Substitutions in a minibinder against XerD

The target was the site-specific tyrosine recombinase XerD from Mycobacteriaceae.

Target sequence: MTTPSPLRSALDDQVQGYLDHLTIERGVAANTLSSYRRDLRRYAEHLTERGIHDLAEVVESDVSDFLIELRRGDPESGVAGLSAVSAARAVVAVRGLHRFATAEGMTELDAPAA

Starting minibinder: SRSRRERMAAIFEILRPEFEENVEEILERLLAENGDSGLTVEELQEYIDRDFPPEHAREIREIVERFLRRRQ

This is the structural model for those sequences.
């Protein structure tokens, strides 16, 4: 019921929650966690630049634009595009984040996937 | 206008095939550099596992096996 503090967005909390989940419940190694943190920071920055501060606000075009920018980069800000390996890794991180956030927000979904 | 659930499902529909496409691009490039006869499923898996957390190994192996079957 309470809103997040004005210094942190729901998006920031969601990303940190997923990283904590990976550490505590999945036992992900530190260097793997470092890679996920970097990839998710890139995604969170992309969303924030679009005025998105909660994963619930994300629509498919926000994701597809991110995927395009990942491979092409952003010449105006000096960001080089990622290799296919790095892009695939970023996709894995983003997919895991959204799956985690969906599971947290949908208490009845534990049953329907057969 | 769409519900939150429908938006999340649409996002997953984008992300799943995107991962497969990137893995397949890596495999195409690797085979182009090394020739088809020089690589096994295990060798392709090992190359890709170097860059991905081990929990993705089964998904990657399935992609590799499908990829090689299509090239027979």
């Amino acid at each position: 019921m309470t809103t997040p503090s004005p210094l942190r967005s729901a998006l920031d909390d969601q990303v940190q929650g997923y990283l904590d989940h990976l550490t505590i419940e999945r036992g992900v190694a530190a260097n793997t966690l470092s890679s996920y943190r970097r990839d998710l920071r890139r995604y969170a920055e992309h969303l924030t630049e679009r005025g998105i501060h909660d994963l619930a606000e994300v629509v498919e075009s926000d994701v597809s634009d991110f995927l395009i920018e990942l491979r092409r980069g952003d010449p105006e800000s000096g960001v080089a595009g990622l290799s296919a390996v790095s892009a695939a890794r970023a996709v894995v991180a983003v997919r895991g984040l959204h799956r985690f956030a969906t599971a947290e927000g949908m208490t009845e979904l534990d049953a329907p996937a057969a | 206008s769409r519900s939150r659930r429908e938006r999340m499902a649409a996002i997953f529909e984008i992300l799943r095939p995107e991962f497969e496409e990137n893995v397949e691009e890596i495999l195409e490039r690797l085979l182009a550099e090394n020739g088809d006869s020089g690589l096994t499923v295990e060798e392709l898996q090992e190359y890709i596992d170097r860059d991905f957390p081990p929990e993705h190994a089964r998904e990657i192996r399935e992609i590799v096996e499908r990829f090689l079957r299509r090239r027979q």

Every structure and every effect on binding described here was predicted by computation, and none was measured.

1. The first variant, R4I/R7F/I26V/E55M, sharply decreased predicted affinity. In the starting binder, Arg7 hydrogen-bonded to the backbone of target Ala56 and lay against target Val59, while binder Ile26 covered target Ala84 and Val85. Binder Arg4 and Glu55 only grazed the surface. Phenylalanine cannot donate arginine's hydrogen bond, and valine has less reach than isoleucine, so either change might have mattered. The variant could not be placed reliably on the target, and the starting design remained the incumbent.

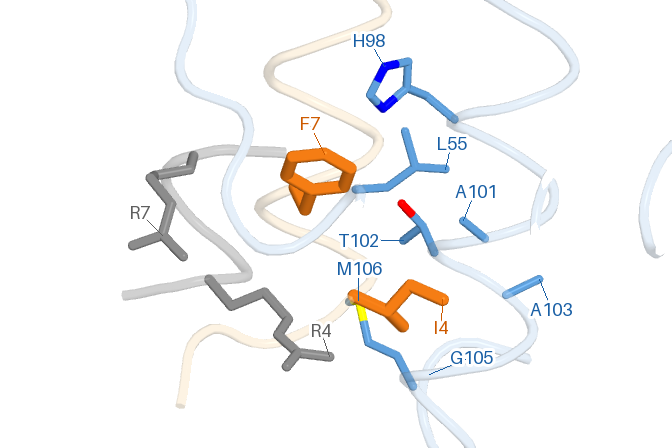
R4I and R7F, overlaid on the earlier design's pose near target Leu55, His98 and Thr102, with old side chains in gray, new ones in orange and target residues in blue. Here and below, any dashes link polar atoms that lie close in one sampled model; the text counts only contacts that most of the models share.

2. With I26L/H56N, predicted binding was reduced. Binder Ile26 had rested on target Ala84 and Val85, and binder His56 on target Val92, all nonpolar partners. Leucine branches at a different carbon from isoleucine, and asparagine offers a valine little hydrophobic surface. A poorer fit at either site was plausible, but no dependable pose emerged to distinguish them, and the pair was dropped.

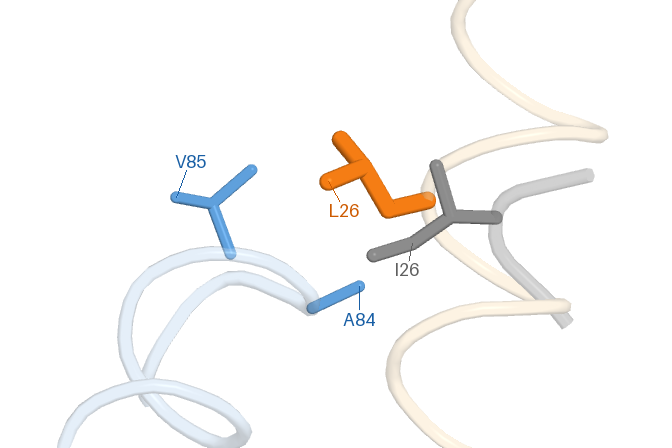
I26L beside target Ala84 and Val85.

3. E18D/F52Y brought a large decrease in predicted affinity. Binder Glu18 had lain against target Leu67 and Val91, presumably using the methylene groups of its side chain, and binder Phe52 had touched target Ala88. Aspartate draws the charge closer to the backbone, and tyrosine adds a hydroxyl that is costly to bury. Both may suit a nonpolar surface poorly, although the variant's placement was too uncertain to confirm this. Neither was kept.

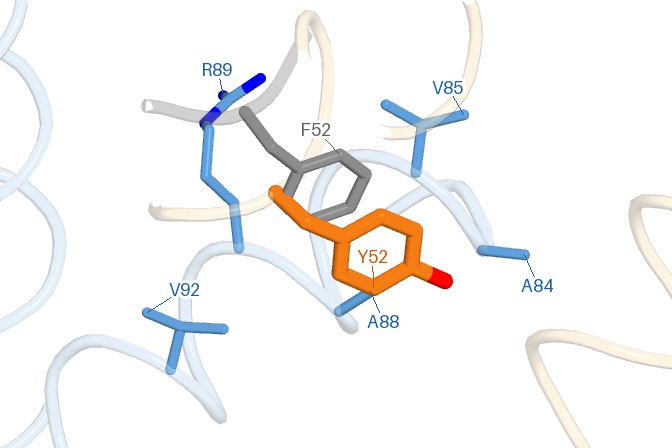
F52Y, overlaid on the earlier design's pose near target Val85, Ala88, Arg89 and Val92.

4. Predicted binding was also greatly reduced by F52E/E59D, and the incumbent stood. The first substitution put a carboxylate where the binder's aromatic ring had met target Ala88. The second shortened binder Glu59, which had formed a salt bridge with target Arg95. No credible complex was obtained. This was another loss involving a more polar residue at binder position 52, which suggested, without proving, a preference for phenylalanine there.

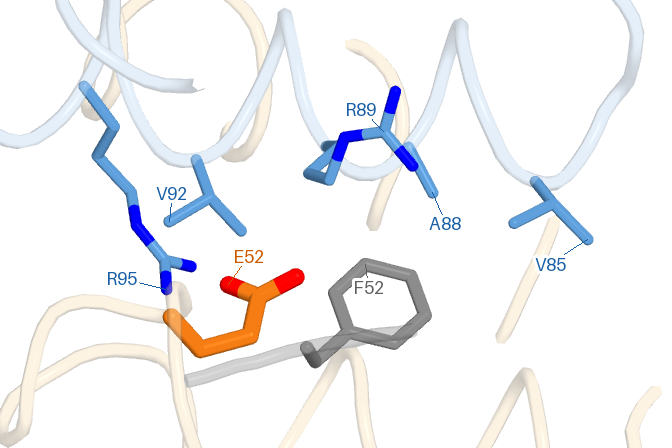
F52E, overlaid on the earlier design's pose near target Ala88, Arg89 and Val92.

5. For A10V/N22Q/E25D/H56R, predicted affinity decreased steeply. In the incumbent, binder Ala10 touched target Glu60, binder Asn22 and Glu25 met target Ala88 and Ala84 respectively, and binder His56 leaned on target Val92. The variant kept position 22 polar and placed a full positive charge at position 56, both opposite small nonpolar side chains. Without a trustworthy pose, the loss could not be assigned to any one substitution, and all were discarded.

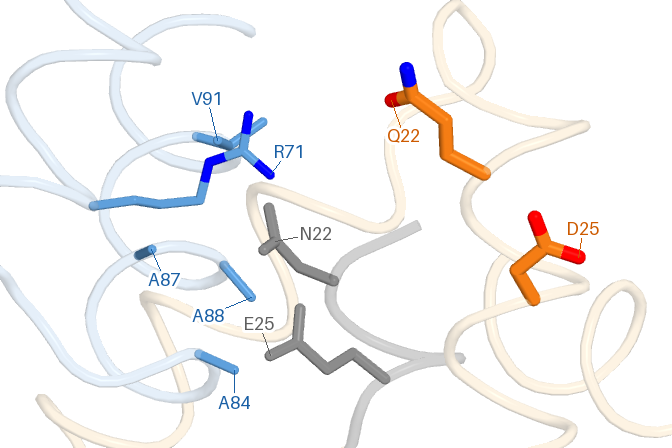
N22Q and E25D, overlaid on the earlier design's pose near target Arg71, Ala84 and Ala88.

6. F12W/L15F reduced predicted binding. Binder Leu15 had nestled among target Val63, Leu67, Val94 and Arg95, with binder Phe12 alongside on target His98 and Arg99. Both substitutions preserved hydrophobic character but added bulk, so crowding of an already filled site was a reasonable guess. The variant's position on the target was unresolved, and the original residues stayed.

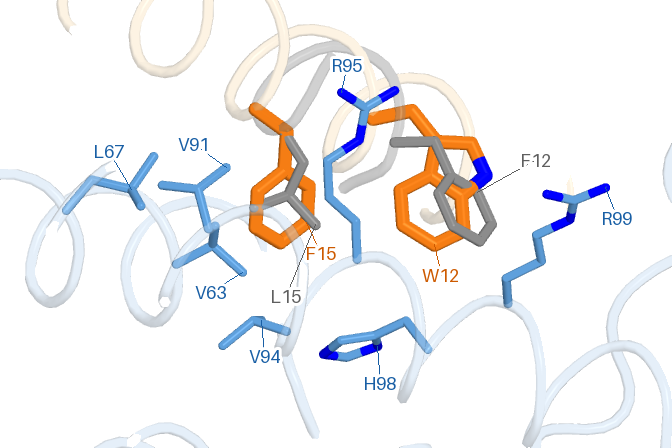
L15F and F12W with target Val63, Leu67, Val94, Arg95, His98 and Arg99.

7. Predicted affinity decreased with R5K/E18P. Binder Arg5 had only brushed target Leu109, and lysine preserved its charge. Binder Glu18, however, had contacted target Leu67 and Val91 from within the first helix. Proline lacks the amide hydrogen that a helix needs and could have distorted this stretch, making it the likelier cause, though no reliable pose was available. The incumbent was retained.

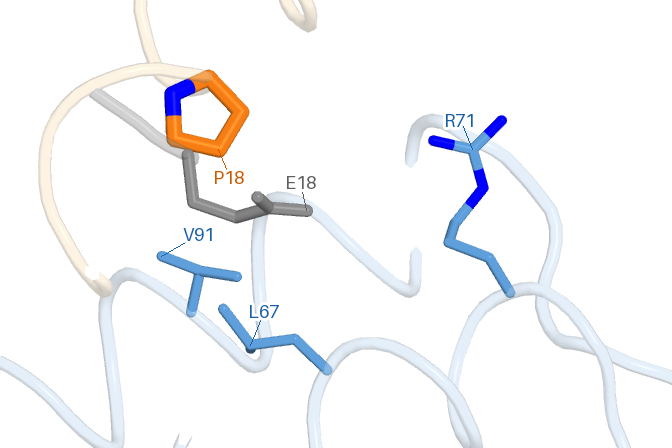
E18P near target Leu67, Arg71 and Val91.

8. The variant I11P/N22E greatly reduced predicted binding and was set aside. Binder Ile11 had been lodged among target Val58, Val59, Val63 and His98, so proline both removed a well-buried side chain and threatened the helix carrying it. Glutamate at binder position 22 meanwhile brought a charge to the spot facing target Ala88. Either could explain why the variant found no convincing place on the target.

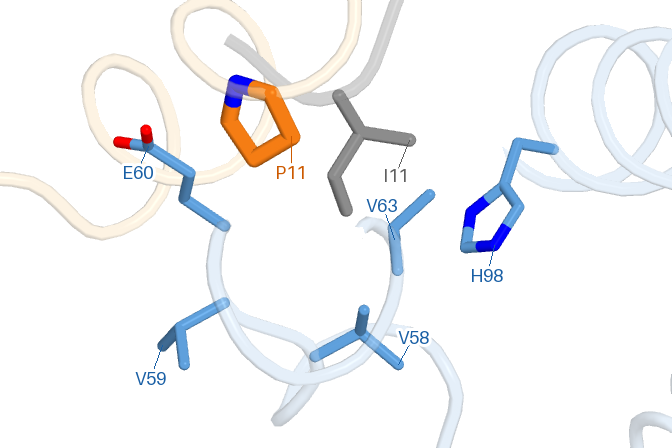
I11P with target Val58, Val59, Val63 and His98.

9. R4P/A10R/N22L/L30I produced a large increase in predicted affinity and became the incumbent. Where binder Asn22 had touched only target Ala88, Leu22 spread across target Arg71, Ala84, Ala87 and Ala88. Alanines leave a shallow nonpolar surface that leucine is well suited to cover. Binder Arg10 kept the contact that alanine had made with target Glu60 and added a salt bridge to it. Elsewhere, binder Asp51 gained a backbone hydrogen bond with target Arg89. Binder Pro4 and Ile30 made no persistent contact, so Leu22 and Arg10 were the likeliest contributors, although neither was tested alone.

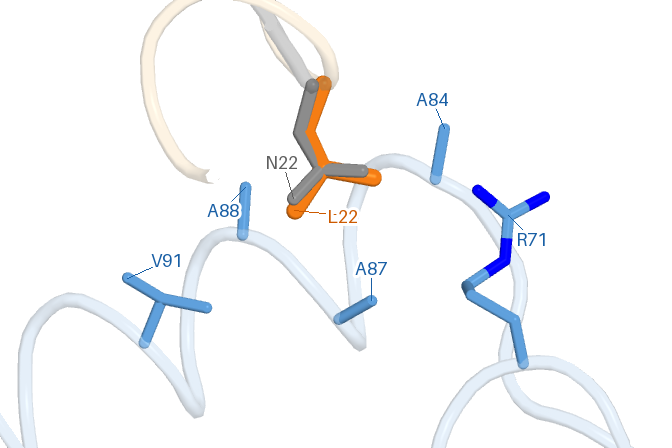
N22L with target Arg71, Ala84, Ala87 and Ala88.

10. Against this new incumbent, R5K/M8Q/E25R/E55T strongly reduced predicted binding. Some new contacts looked attractive: binder Lys5 paired with target Glu108, and binder Gln8 hydrogen-bonded to target His98 and the backbone of target Leu55. But binder Glu25 had been forming a salt bridge with target Arg71, and Arg25 set a positive charge beside it instead. Binder Thr55 gave up the salt bridge to target Arg26. The binder also lost the contacts of Phe12 with target His98 and Phe19 with target Ala88, and its hydrogen bond to target Arg89. These losses apparently outweighed the gains, and nothing was carried forward.

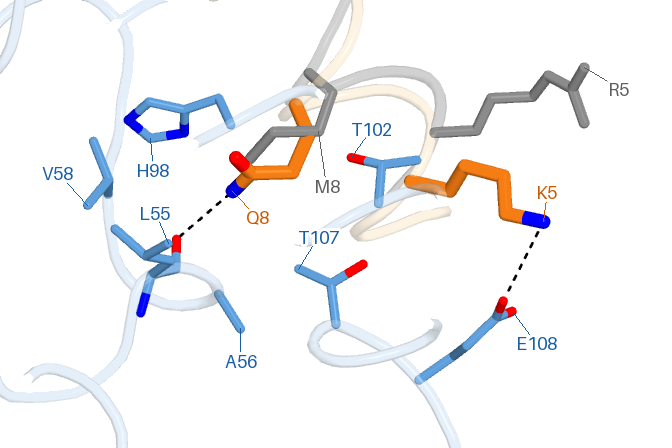
M8Q and R5K near target Leu55, His98, Thr107 and Glu108.

11. Predicted affinity decreased substantially with L15I/L22M/R29I/E55R, leaving the incumbent in place. Binder Ile15 still reached target Val63 and Arg95 but no longer Leu67, Val91 or Val94, suggesting that leucine's shape mattered as well as its hydrophobicity. Binder Met22 covered much the same patch as leucine, trading target Ala84 for Val91. Binder Arg55 forfeited the salt bridge with target Arg26, and binder Ile11 slipped off target Val58 and His98. Removing binder Arg29 from the vicinity of target Arg71 should have eased repulsion, but any benefit was masked.

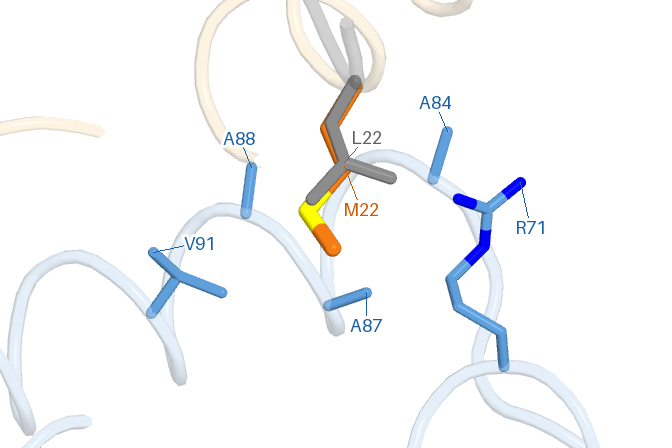
L22M with target Arg71, Ala87, Ala88 and Val91.

12. E25S/E55D left predicted binding much reduced and was not adopted. Binder Ser25 lost the salt bridge to target Arg71 and scarcely reached target Ala84, whereas binder Asp55 preserved the bridge to target Arg26. That pointed toward position 25, even though binder Glu18 took over the pairing with Arg71. The binder also shifted elsewhere, with Arg7 losing its hydrogen bond to target Ala56, Phe12 leaving target His98 and Leu15 leaving target Val94, so the cause may not have been purely local.

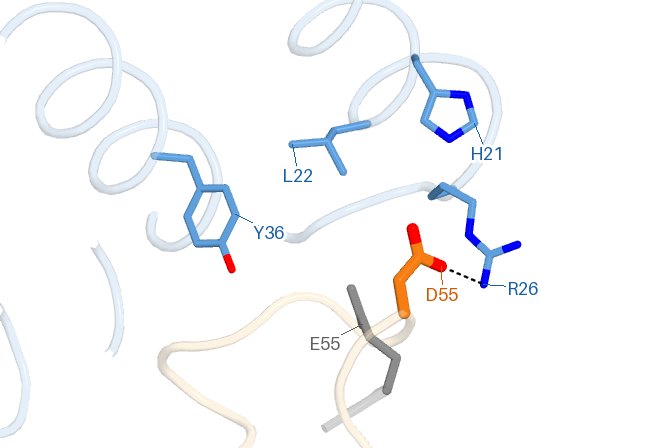
E55D near target His21, Leu22, Arg26 and Tyr36.

13. With D51F/E59W, predicted affinity increased, and both substitutions entered the incumbent. Each gave up a salt bridge, binder Asp51 with target Arg89 and binder Glu59 with target Arg95. Binder Phe51 kept the contact with target Val85 and the backbone hydrogen bond with Arg89, while binder Trp59 lay against Arg95. Binder Met8 and Phe19 also picked up target Arg99 and Val91, respectively, though binder Phe12 left target His98. Exposed salt bridges often contribute little in water, and aromatic rings can shield a valine or lie along an arginine, which may explain why the trade paid.

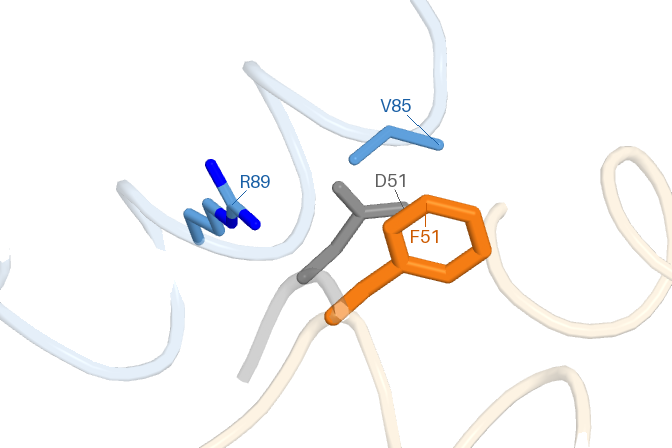
D51F beside target Val85 and Arg89.

14. M8A/W59E caused a large decrease in predicted affinity. Binder Met8 had reached target Arg99 and Thr102, whereas alanine made only glancing contact with target His98 and Thr102. Binder Glu59 restored the salt bridge to target Arg95, but binder Arg16 now sat close to that same positive charge, and binder Phe51 lost its backbone hydrogen bond. The result was consistent with a preference for tryptophan at position 59, although the truncation at position 8 could also have been responsible. Met8 and Trp59 stayed.

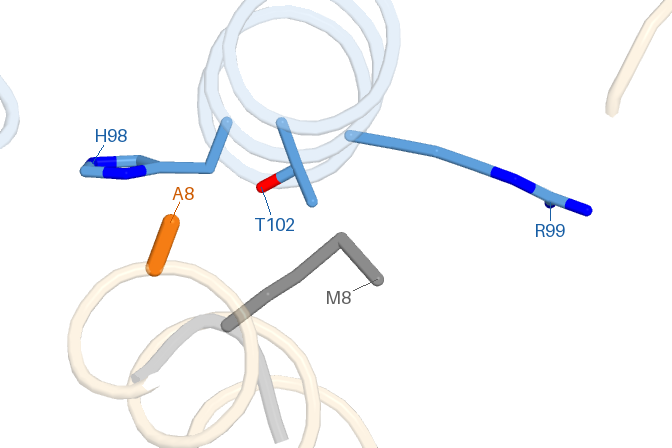
M8A near target His98, Arg99 and Thr102.

15. Predicted binding was severely reduced in R5I/I11S/F12Y/L22E, which was rejected. Serine replaced binder Ile11, the partner of target Val58, Val63 and His98, and glutamate replaced binder Leu22 over the target's alanine patch. Binder Phe12, against target Arg95 and Arg99, acquired a hydroxyl, while binder Arg5 had hardly been engaged. The variant had no well-defined pose, but making two hydrophobic anchors polar was the most plausible explanation.

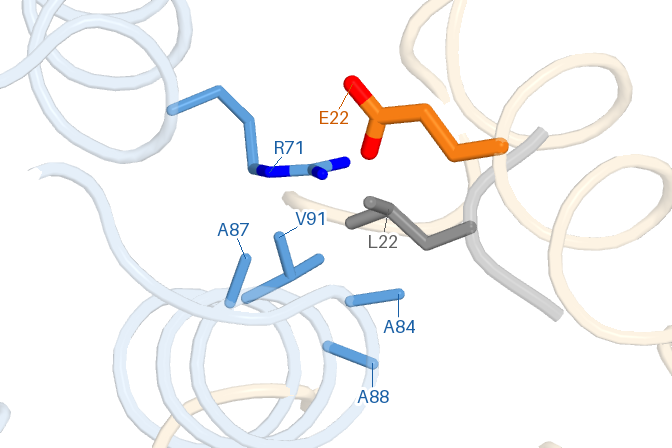
L22E, overlaid on the earlier design's pose near target Arg71, Ala84, Ala87 and Ala88.

16. I14L/H56L improved predicted binding, and the variant became the incumbent. Binder Leu14 retained target Glu60 and Val63 but let go of Ser64, and binder Leu56 met target Val92 just as histidine had. Leucine favors helices and is a more hydrophobic partner for valine, which would also fit the earlier losses with asparagine and arginine at position 56. Binder Arg7 gained a hydrogen bond to the backbone of target Val58 and a contact with target Val59, and binder Phe12 regained target His98. However, binder Met8 left target Arg99 and Thr102, and binder Phe19 left target Val91, so the contacts alone did not clearly explain the gain.

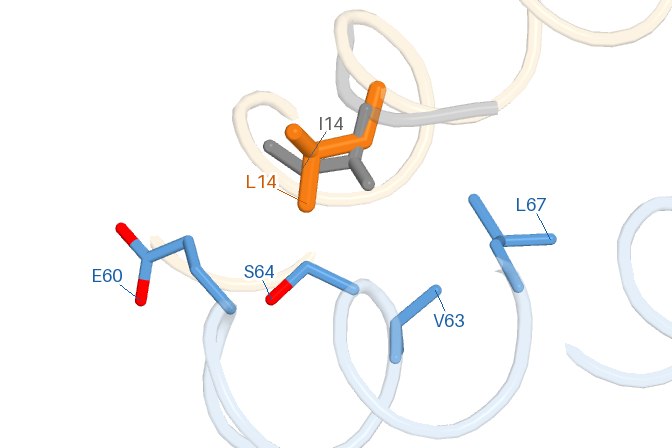
I14L with target Glu60, Val63, Ser64 and Leu67.

That last incumbent, carrying R4P/A10R/I14L/N22L/L30I/D51F/H56L/E59W, was the best design overall. Its interface was modelled with confidence, and its predicted affinity was far above that of the start.

Final sequence: SRSPRERMARIFELLRPEFEELVEEILERILAENGDSGLTVEELQEYIDRFFPPELARWIREIVERFLRRRQ

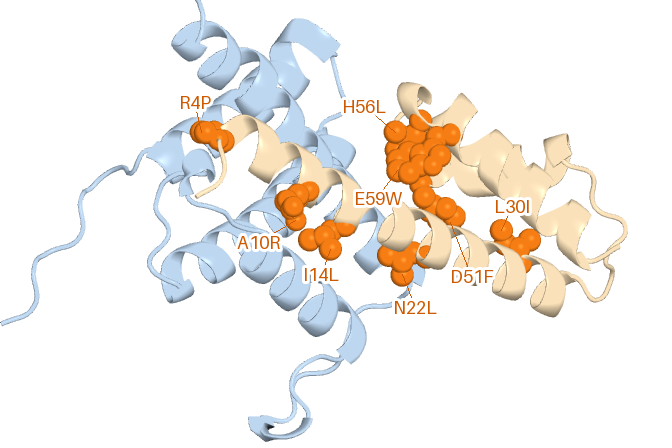
The whole final complex, with the target in pale blue, the binder in pale orange and side chains that differ from the start as orange spheres.

The predictions favored a hydrophobic face along the binder's first helix. Ile11 sat on target Val58 and Val63, Leu15 among target Val63, Leu67, Val91 and Val94, Phe12 against target Arg95, His98 and Arg99, and Leu22 over target Ala84, Ala87 and Ala88. Binder Phe19, Ile26, Phe51, Phe52 and Leu56 extended the nonpolar cover from target Ala84 and Val85 to Val92, and binder Trp59 lay on target Arg95. Around this core, the predictions favored long charged side chains: binder Arg7 toward the backbone of target Ala56 and Val58, binder Arg10 toward target Glu60, and binder Glu25 and Glu55 toward target Arg71 and Arg26, respectively.

Since substitutions always came in groups, the cautions for single positions remained inferences. The predictions disfavored prolines at binder positions 11 and 18, polar residues at 11, 22, 52 and 56, extra bulk at 12 and 15, branching next to the backbone at 15, and shortening or reversing the charge of the glutamates at 25 and 55.